# Side-chain swaps in a minibinder against a DUF5666 domain-containing protein

The target is a DUF5666 domain-containing protein from an Acidobacteriota bacterium.

Target sequence: MKPARVFRAIGLFLLLAGPSLHAACTSATAAGTFGFTTTGTLILPSGPVPVGAVGLITFQLNGDVSGNQDRSVGGIFAHETITGTRTVNRDCTISLLANVFDSSGTLVRTSTIAGVLVNNGKQIRGIFETVVLANGVSLDSVLTVDADRVQGHAQ

Starting binder sequence: MTEDEIYEKIEKYATEIHEELTKYGFTNPYIDAVYFDEDGNIVLKFLAEFKGKPVTLYFEIIDDKIYIYAEDYGEYNMTFEELKELYEQ

The predicted pose of the binder on its target:
């Protein structure tokens, strides 16, 4: 039998643990479903176009990613699905590879996204590093992502 | 234990606990915080759901064994099966 004193002193040990334990994130810190908004600009050969998206993304413990979004690019609307992979680093940075599919299940683009888990893993702040179309064409972008953990959403 | 060894141990047990909770019907488990007890042992706070209700659990890692504290019931030291039975009642 283990005494219950660990649960009375948890807050005190956090104060004594030092700075390195403030950034202790794991794969399980990011596990679950987040609602997100993407905003910013795609930089096309024809000029910059505004982008907005809202969606849901689920991070599995093993690093697998699934989700869906509603996206508007220059006013052209699409419903899309997402698959991918992600990595959570000890310093709470996160890397995401996102594969995006149209409503017929055809891959339309792949992106890499760099982010950070904040507020004890309840929020993600991110930025797109790459946007690569299915034909291999790379687009420049300034796109940011803000995500919040979805709570109380029962099975 | 080195800093690297601490992080490896946290990742190992976080993975194991997440898998066991899922197996026993706890949904959406995730780590809310990592602590150390007064003896320096790793404590993992998990939030989850069981049958749509919020669940708060602490997992103390002592000598490579997992000790479960079910905060909602004030009960300590059970198996994952006993934890499931506790929340089924």
């Amino acid at each position: 039998m283990k005494p219950a004193r660990v649960f009375r002193a948890i807050g005190l040990f956090l104060l004594l643990a030092g700075p390195s334990l403030h950034a202790a994130c794991t794969s399980a810190t990011a596990a679950g479903t987040f609602g997100f908004t993407t905003t910013g600009t795609l930089i096309l050969p024809s000029g910059p176009v505004p982008v907005g998206a809202v969606g849901l993304i689920t991070f599995q413990l093993n690093g697998d990613v699934s989700g869906n979004q509603d996206r508007s690019v220059g006013g052209i609307f699409a419903h899309e699905t997402i698959t991918g992979t992600r990595t959570v680093n000890r310093d709470c940075t996160i890397s995401l590879l996102a594969n995006v599919f149209d409503s017929s299940g055809t891959l339309v683009r792949t992106s890499t996204i760099a982010g950070v888990l904040v507020n004890n893993g309840k929020q993600i702040r991110g930025i797109f590093e790459t946007v690569v179309l299915a034909n291999g064409v790379s687009l420049d972008s300034v796109l940011t992502v803000d995500a919040d953990r979805v709570q109380g959403h029962a099975q | 234990m080195t800093e690297d060894e601490i992080y490896e141990k946290i990742e190992k047990y976080a993975t194991e606990i997440h898998e066991e909770l899922t197996k026993y019907g706890f949904t959406n488990p995730y780590i809310d915080a990592v602590y150390f007890d007064e003896d320096g042992n790793i404590v993992l706070k998990f939030l989850a759901e069981f049958k749509g209700k919020p669940v708060t659990l602490y997992f103390e890692i002592i000598d490579d064994k997992i000790y479960i504290y079910a905060e909602d019931y004030g009960e300590y030291n059970m198996t994952f099966e006993e934890l499931k039975e506790l929340y089924e009642q």

Every structure here is a model, and every effect on binding is predicted rather than measured.

Candidate 1. The L47E variant is predicted to bind about as well as the starting design, which remains the incumbent, the best design so far. Neither leucine nor glutamate keeps a contact with the target from this site in the binder's second strand. The binder shifts and its E38 forms a salt bridge with target R8, for no net benefit.

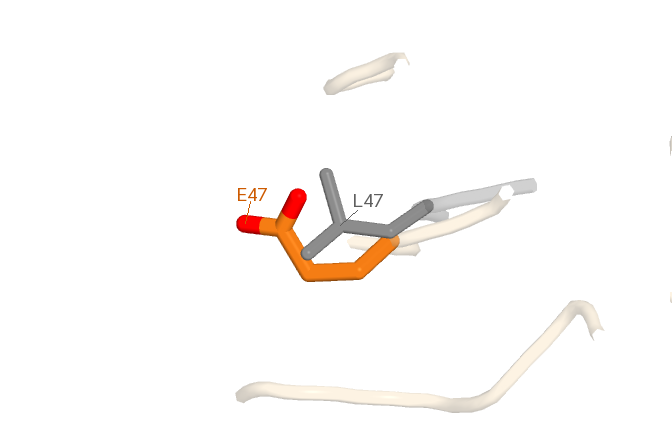
The L47E site, with no target residue near enough to draw; close-ups show the old side chain in gray, the new in orange and target residues in blue. Here and below, any dashes link polar atoms that lie close in one sampled model; the text counts only contacts that most of the models share.

Candidate 2. Following E16I/E38D/E81D, the modelled complex is about equally stable, so the incumbent stays. These binder positions lie in the first helix, a loop and the second helix, and none holds the target before or after. In a shifted pose, binder F46 meets target A28 and binder Y76 meets target V6.

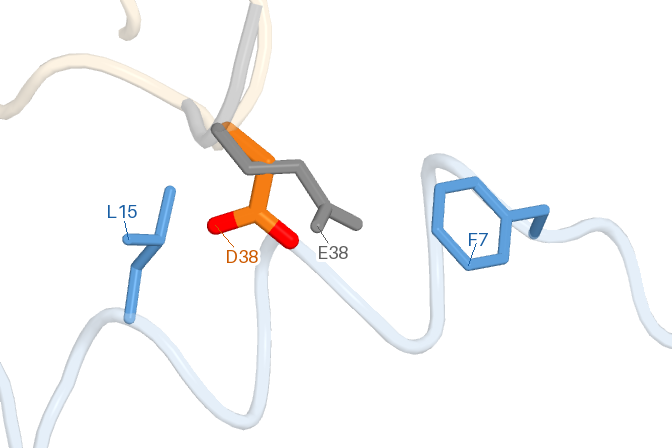
E38D with target F7 and L15, the old binder laid onto the new pose.

Candidate 3. The binder bearing E60Q is expected to engage the target about as tightly as the incumbent and is not kept. Binder E60, in the third strand, rests against target K2. Glutamine preserves its size while removing its charge, but the variant cannot be placed reliably, so the fate of that contact is unknown.

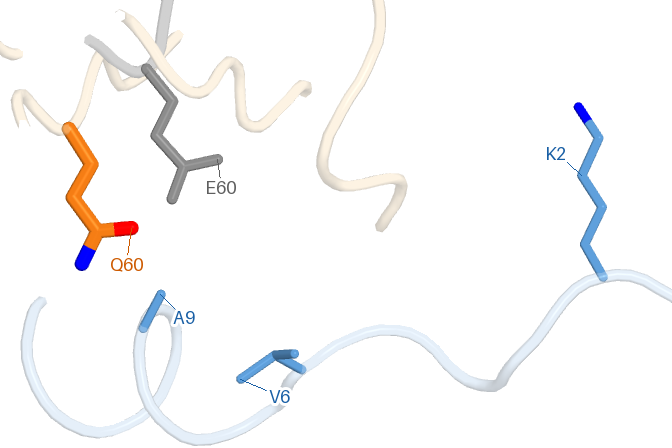
E60Q with target K2, V6 and A9.

Candidate 4. The F36L variant, set against the incumbent, is a stronger predicted binder. From the binder's first strand, phenylalanine touches target F13 and L21; the smaller, still hydrophobic leucine keeps only L21. Elsewhere, binder Y7 gains a hydrogen bond to the backbone of target H22, and binder H18 and F46 settle against target A31 and A28, while binder Y76 leaves target K2. Removing the ring may let the neighboring surfaces fit better. F36L is carried forward.

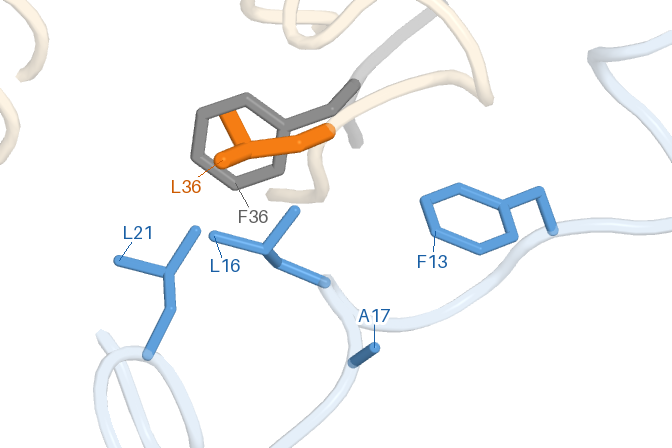
F36L with target F13, L16, A17 and L21.

Candidate 5. Following P54G, the complex is computed to be about equally stable, and proline stays. In the binder's third strand, proline has no lasting target contact, and glycine only grazes target H153 and A154. As the pose moves, binder E49 reaches target H153 and binder Y58 loses target I10, changes that may offset each other.

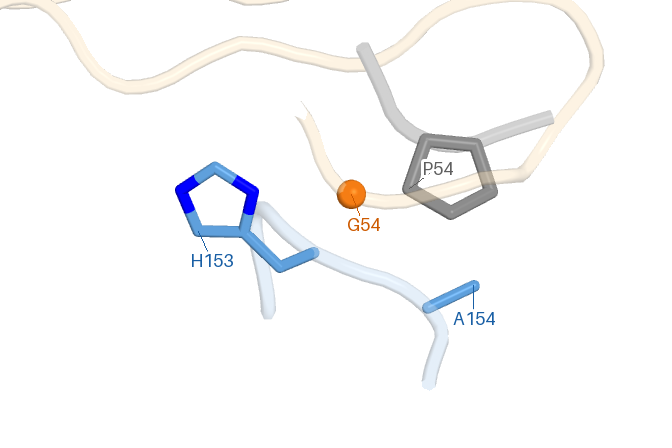
P54G with target H153 and A154.

Candidate 6. The binder bearing E11K is predicted to engage the target far less tightly than the incumbent and is dropped. Binder E11, in the first helix, lies against target T26 and hydrogen-bonds to both the backbone and side chain of target S27. Lysine is longer, reverses the charge and cannot accept hydrogen bonds. It may suit this spot at the start of a target helix poorly, though there is no dependable pose to check.

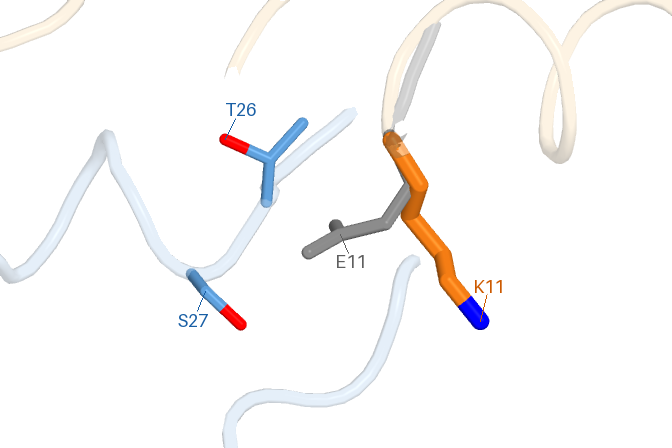
E11K with target T26 and S27, the variant laid onto the earlier design's pose.

Candidate 7. The Y30E variant is a far weaker predicted binder, so the incumbent stands. Binder Y30, in the first strand, lies against R149 in a target strand. Glutamate might seem a natural partner for arginine, yet the variant finds no trustworthy placement. The broad aromatic surface of tyrosine probably supplies packing that a negative charge cannot replace.

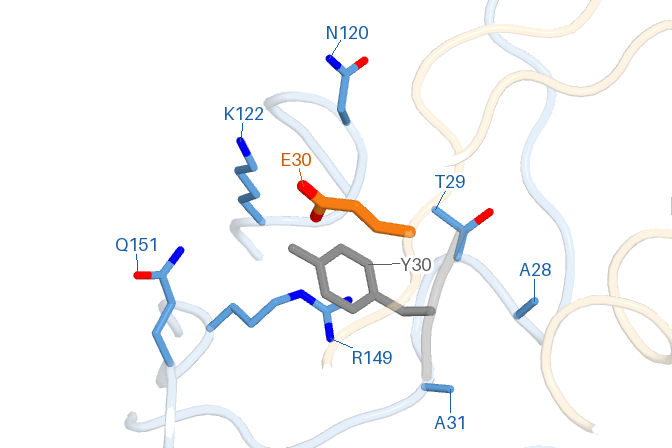
Y30E with target A28, T29, A31, N120, K122, R149 and Q151.

Candidate 8. Following I31Q, the modelled complex is far more stable. In the binder's first strand, isoleucine touches target A28 and shares a backbone-to-backbone hydrogen bond with it. Glutamine keeps both interactions, adds packing against target T26, and hydrogen-bonds to target T26, T29 and the backbone of A24. Its amide can both donate and accept, which likely satisfies polar groups that isoleucine cannot. Elsewhere, binder D39 gains a salt bridge with target R8 and binder Y76 trades target F7 for V6, while binder E11 loses its bond to the side chain of target S27 and binder E49 its packing against target G152. I31Q joins F36L in the incumbent.

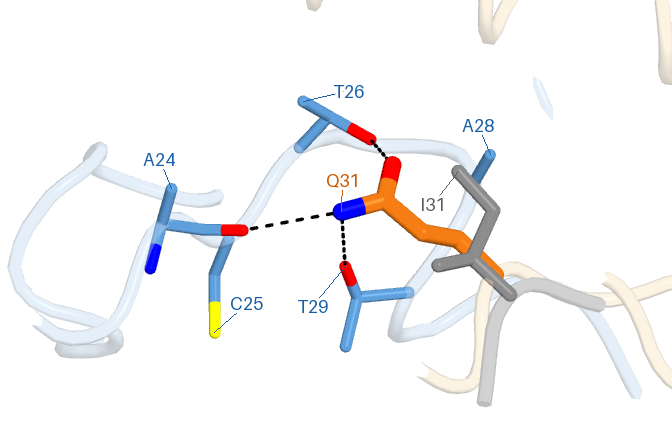
I31Q with target A24, C25, T26, A28 and T29.

Candidate 9. The binder bearing T15V is expected to hold the target about as tightly as the incumbent and is set aside. Threonine in the binder's first helix only brushes target L61, whereas the nonpolar valine makes fuller contact. Binder E11 regains its bond to target S27 and binder H18 meets target A28, but binder L36 loses target L21, perhaps cancelling the gains.

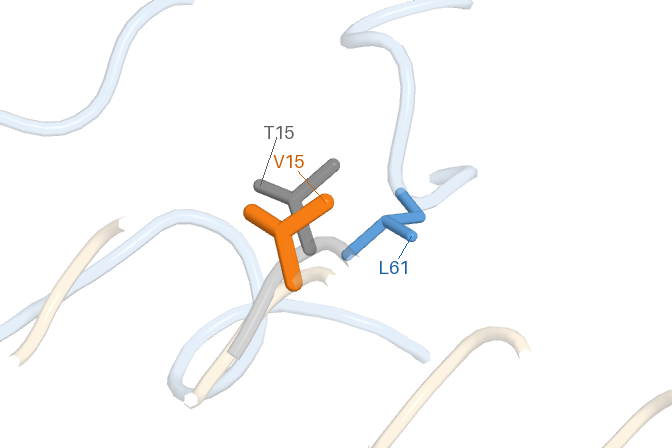
T15V with target L61.

Candidate 10. The V55A variant is predicted to be a roughly equivalent binder, leaving the incumbent unchanged. Neither side chain maintains a target contact from the binder's third strand. The salt bridge between binder D39 and target R8 disappears at no evident cost, suggesting that it contributes little.

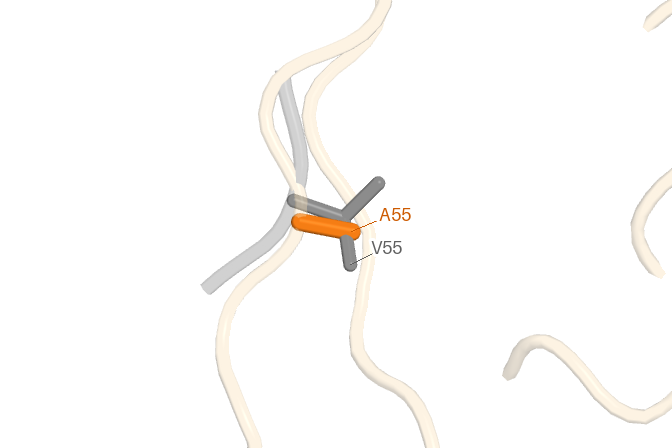
The V55A site, with no target residue near enough to draw.

Candidate 11. Following E49S, the computed stability of the complex is about the same, and the swap is not kept. Binder E49, in the second strand, hydrogen-bonds to the backbone of target G152, a contact the shorter serine lacks. The bridge from binder D39 to target R8 also goes, so both interactions appear dispensable.

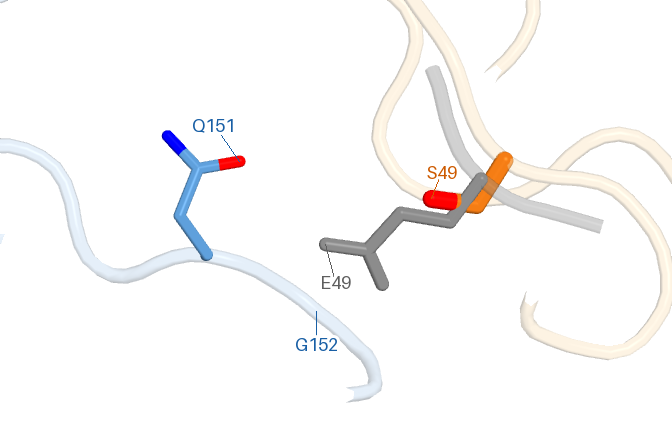
E49S with target Q151 and G152.

Candidate 12. The binder bearing A14L is predicted to engage the target far less tightly than the incumbent, so alanine stays. Binder A14, in the first helix, sets its methyl group against target T26. Leucine probably needs more room than this close approach allows, although the variant yields no reliable pose to confirm crowding.

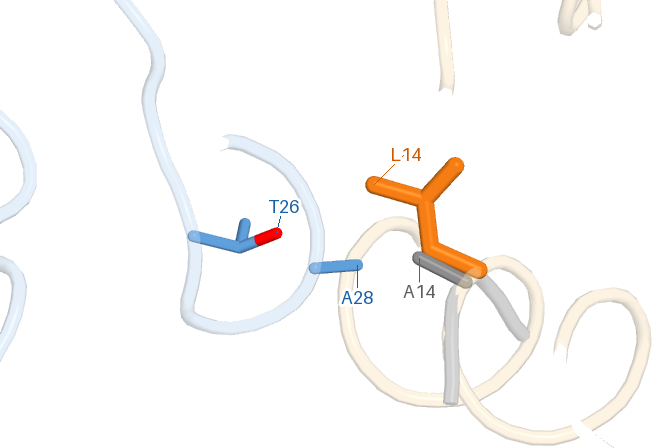
A14L with target T26 and A28.

Candidate 13. The D32S/V55A/Y76S variant, set against the incumbent, is a stronger predicted binder. In the binder's first strand, D32 forms a salt bridge with target K122, whereas S32 merely skims target N120. Binder position 55 still has no lasting contact. In the fifth strand, binder Y76 touches target V6, and the smaller S76 touches target F7 instead. Binder H18 gains target A28, and binder Q31 exchanges its bond to the backbone of target A24 for a backbone hydrogen bond to target T29. V55A alone is neutral in candidate 10, which hints that the serines matter, but neither is tested separately. All three swaps are carried forward.

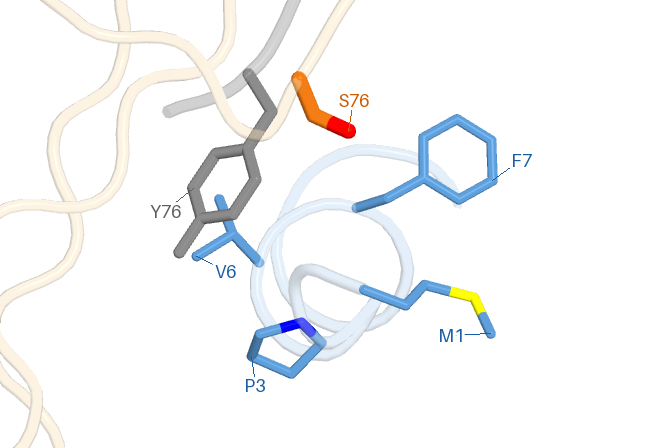
Y76S with target M1, P3, V6 and F7.

Candidate 14. Following Y7W/N28L/E49W, the modelled complex is far less stable, and the incumbent stays. In the binder's first helix, W7 keeps tyrosine's packing against target A24 and R90 and adds L21, but loses the hydrogen bond to the backbone of target H22. In a binder loop, L28 leans on target G152, which asparagine only grazes. Binder W49 retains contact with G152 and adds target Q151, but forfeits glutamate's bond to the G152 backbone. Binder Q31 regains its bond to target A24 and loses its packing against target T26. Trading polar groups for bulk may disturb the fit, but no single swap can be blamed.

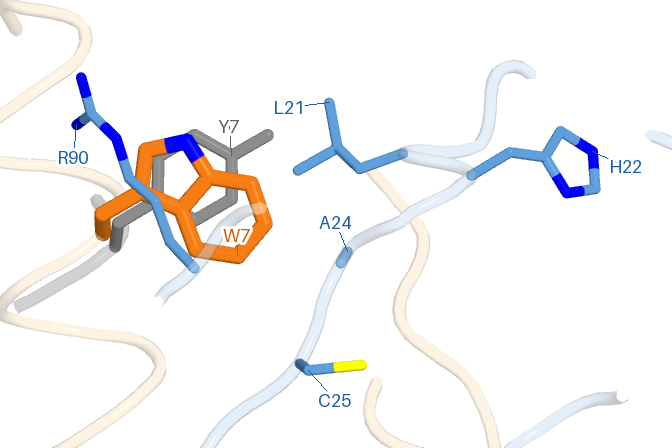
Y7W with target L21, H22, A24, C25 and R90.

Candidate 15. The binder bearing Y69R is expected to engage the target about as tightly as the incumbent and is not adopted. Binder Y69, in the fourth strand, lies against F7 and I10 in a target helix; arginine keeps no target contact. The pose shifts and binder Y58 also leaves target I10, so this hydrophobic patch seems to carry little of the interface.

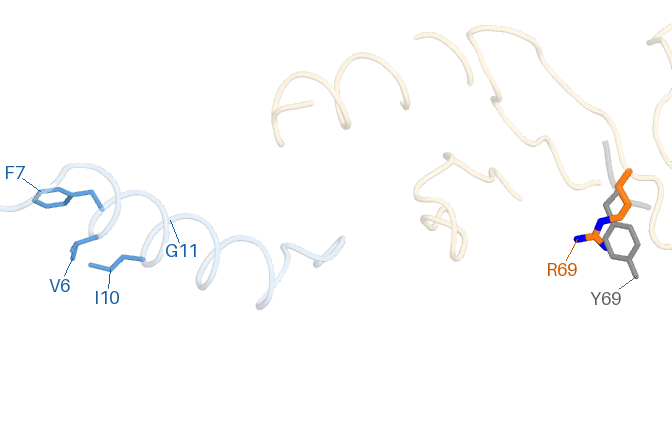
Y69R with target V6, F7, I10 and G11.

Candidate 16. The E11L variant is computed to be a roughly equivalent binder, so glutamate stays. Leucine preserves the packing against target T26 but cannot bond to the backbone of target S27. Binder E3 gains a salt bridge with target R90, and binder Y7 touches target T26 and bonds to the backbone of target C25. In return, binder H18 loses target A28, binder Q31 its backbone bond to target T29, and binder Y69 target I10. Since glutamate is replaceable, the result of E11K more likely reflects lysine's charge or length than lost hydrogen bonds alone.

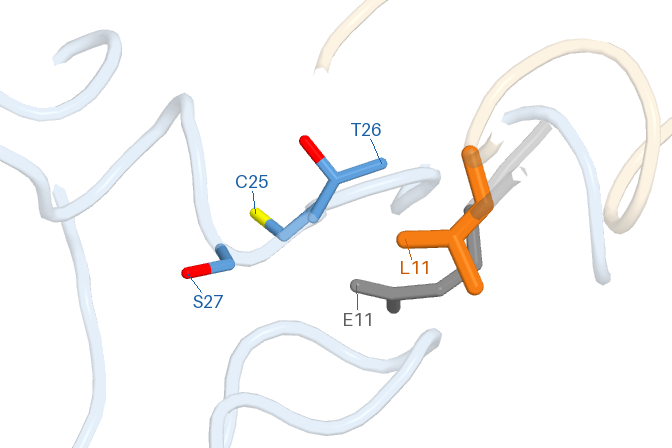
E11L with target C25, T26 and S27.

Candidate 17. Following N77V, the complex is predicted to be about equally stable, and the incumbent stands. Binder N77, in a loop, lightly brushes target K2, P3 and A4, while valine has no persistent partner. Binder Q31 recovers its bond to the backbone of target A24, and binder Y35 and P54 meet target F13 and H153. The contacts do not explain why these additions bring no benefit.

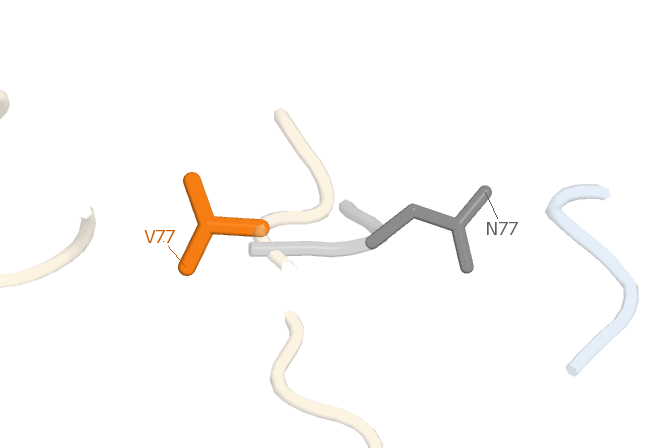
The N77V site, with the old binder laid onto the new pose and no target residue near enough to draw.

The best design overall is candidate 13, which carries F36L/I31Q/D32S/V55A/Y76S. It is predicted to bind far better than the starting design, and its interface is modelled with confidence.

Final binder sequence: MTEDEIYEKIEKYATEIHEELTKYGFTNPYQSAVYLDEDGNIVLKFLAEFKGKPATLYFEIIDDKIYIYAEDYGESNMTFEELKELYEQ

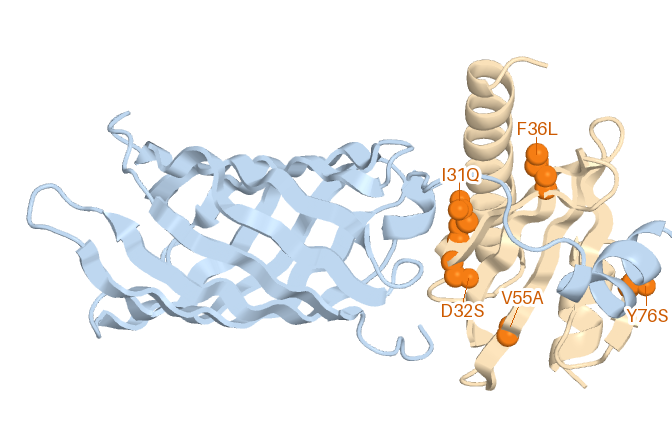
The whole final complex, with the target in pale blue, the binder in pale orange and the side chains that differ from the start as orange spheres.

The predictions favor a binder whose first helix and first strand fit closely around the target stretch from L21 to T29. The clearest preference is for glutamine at binder position 31, where it hydrogen-bonds to target T26 and T29 while its backbone pairs with target A28. Around it, the models favor leucine over phenylalanine at binder position 36 against target L21, a small alanine at 14 against target T26, and tyrosine at 30 against target R149. Binder position 11 accepts either glutamate or leucine against target T26. Serines at binder positions 32 and 76 are supported only as a set with A55, while contacts from binder positions 49, 69 and 77 appear optional.

In the binder, the predictions argue against lysine at 11, leucine's bulk at 14, glutamate at 30 and the combination Y7W/N28L/E49W. They also give little reason to chase salt bridges, which come and go here without tracking predicted binding.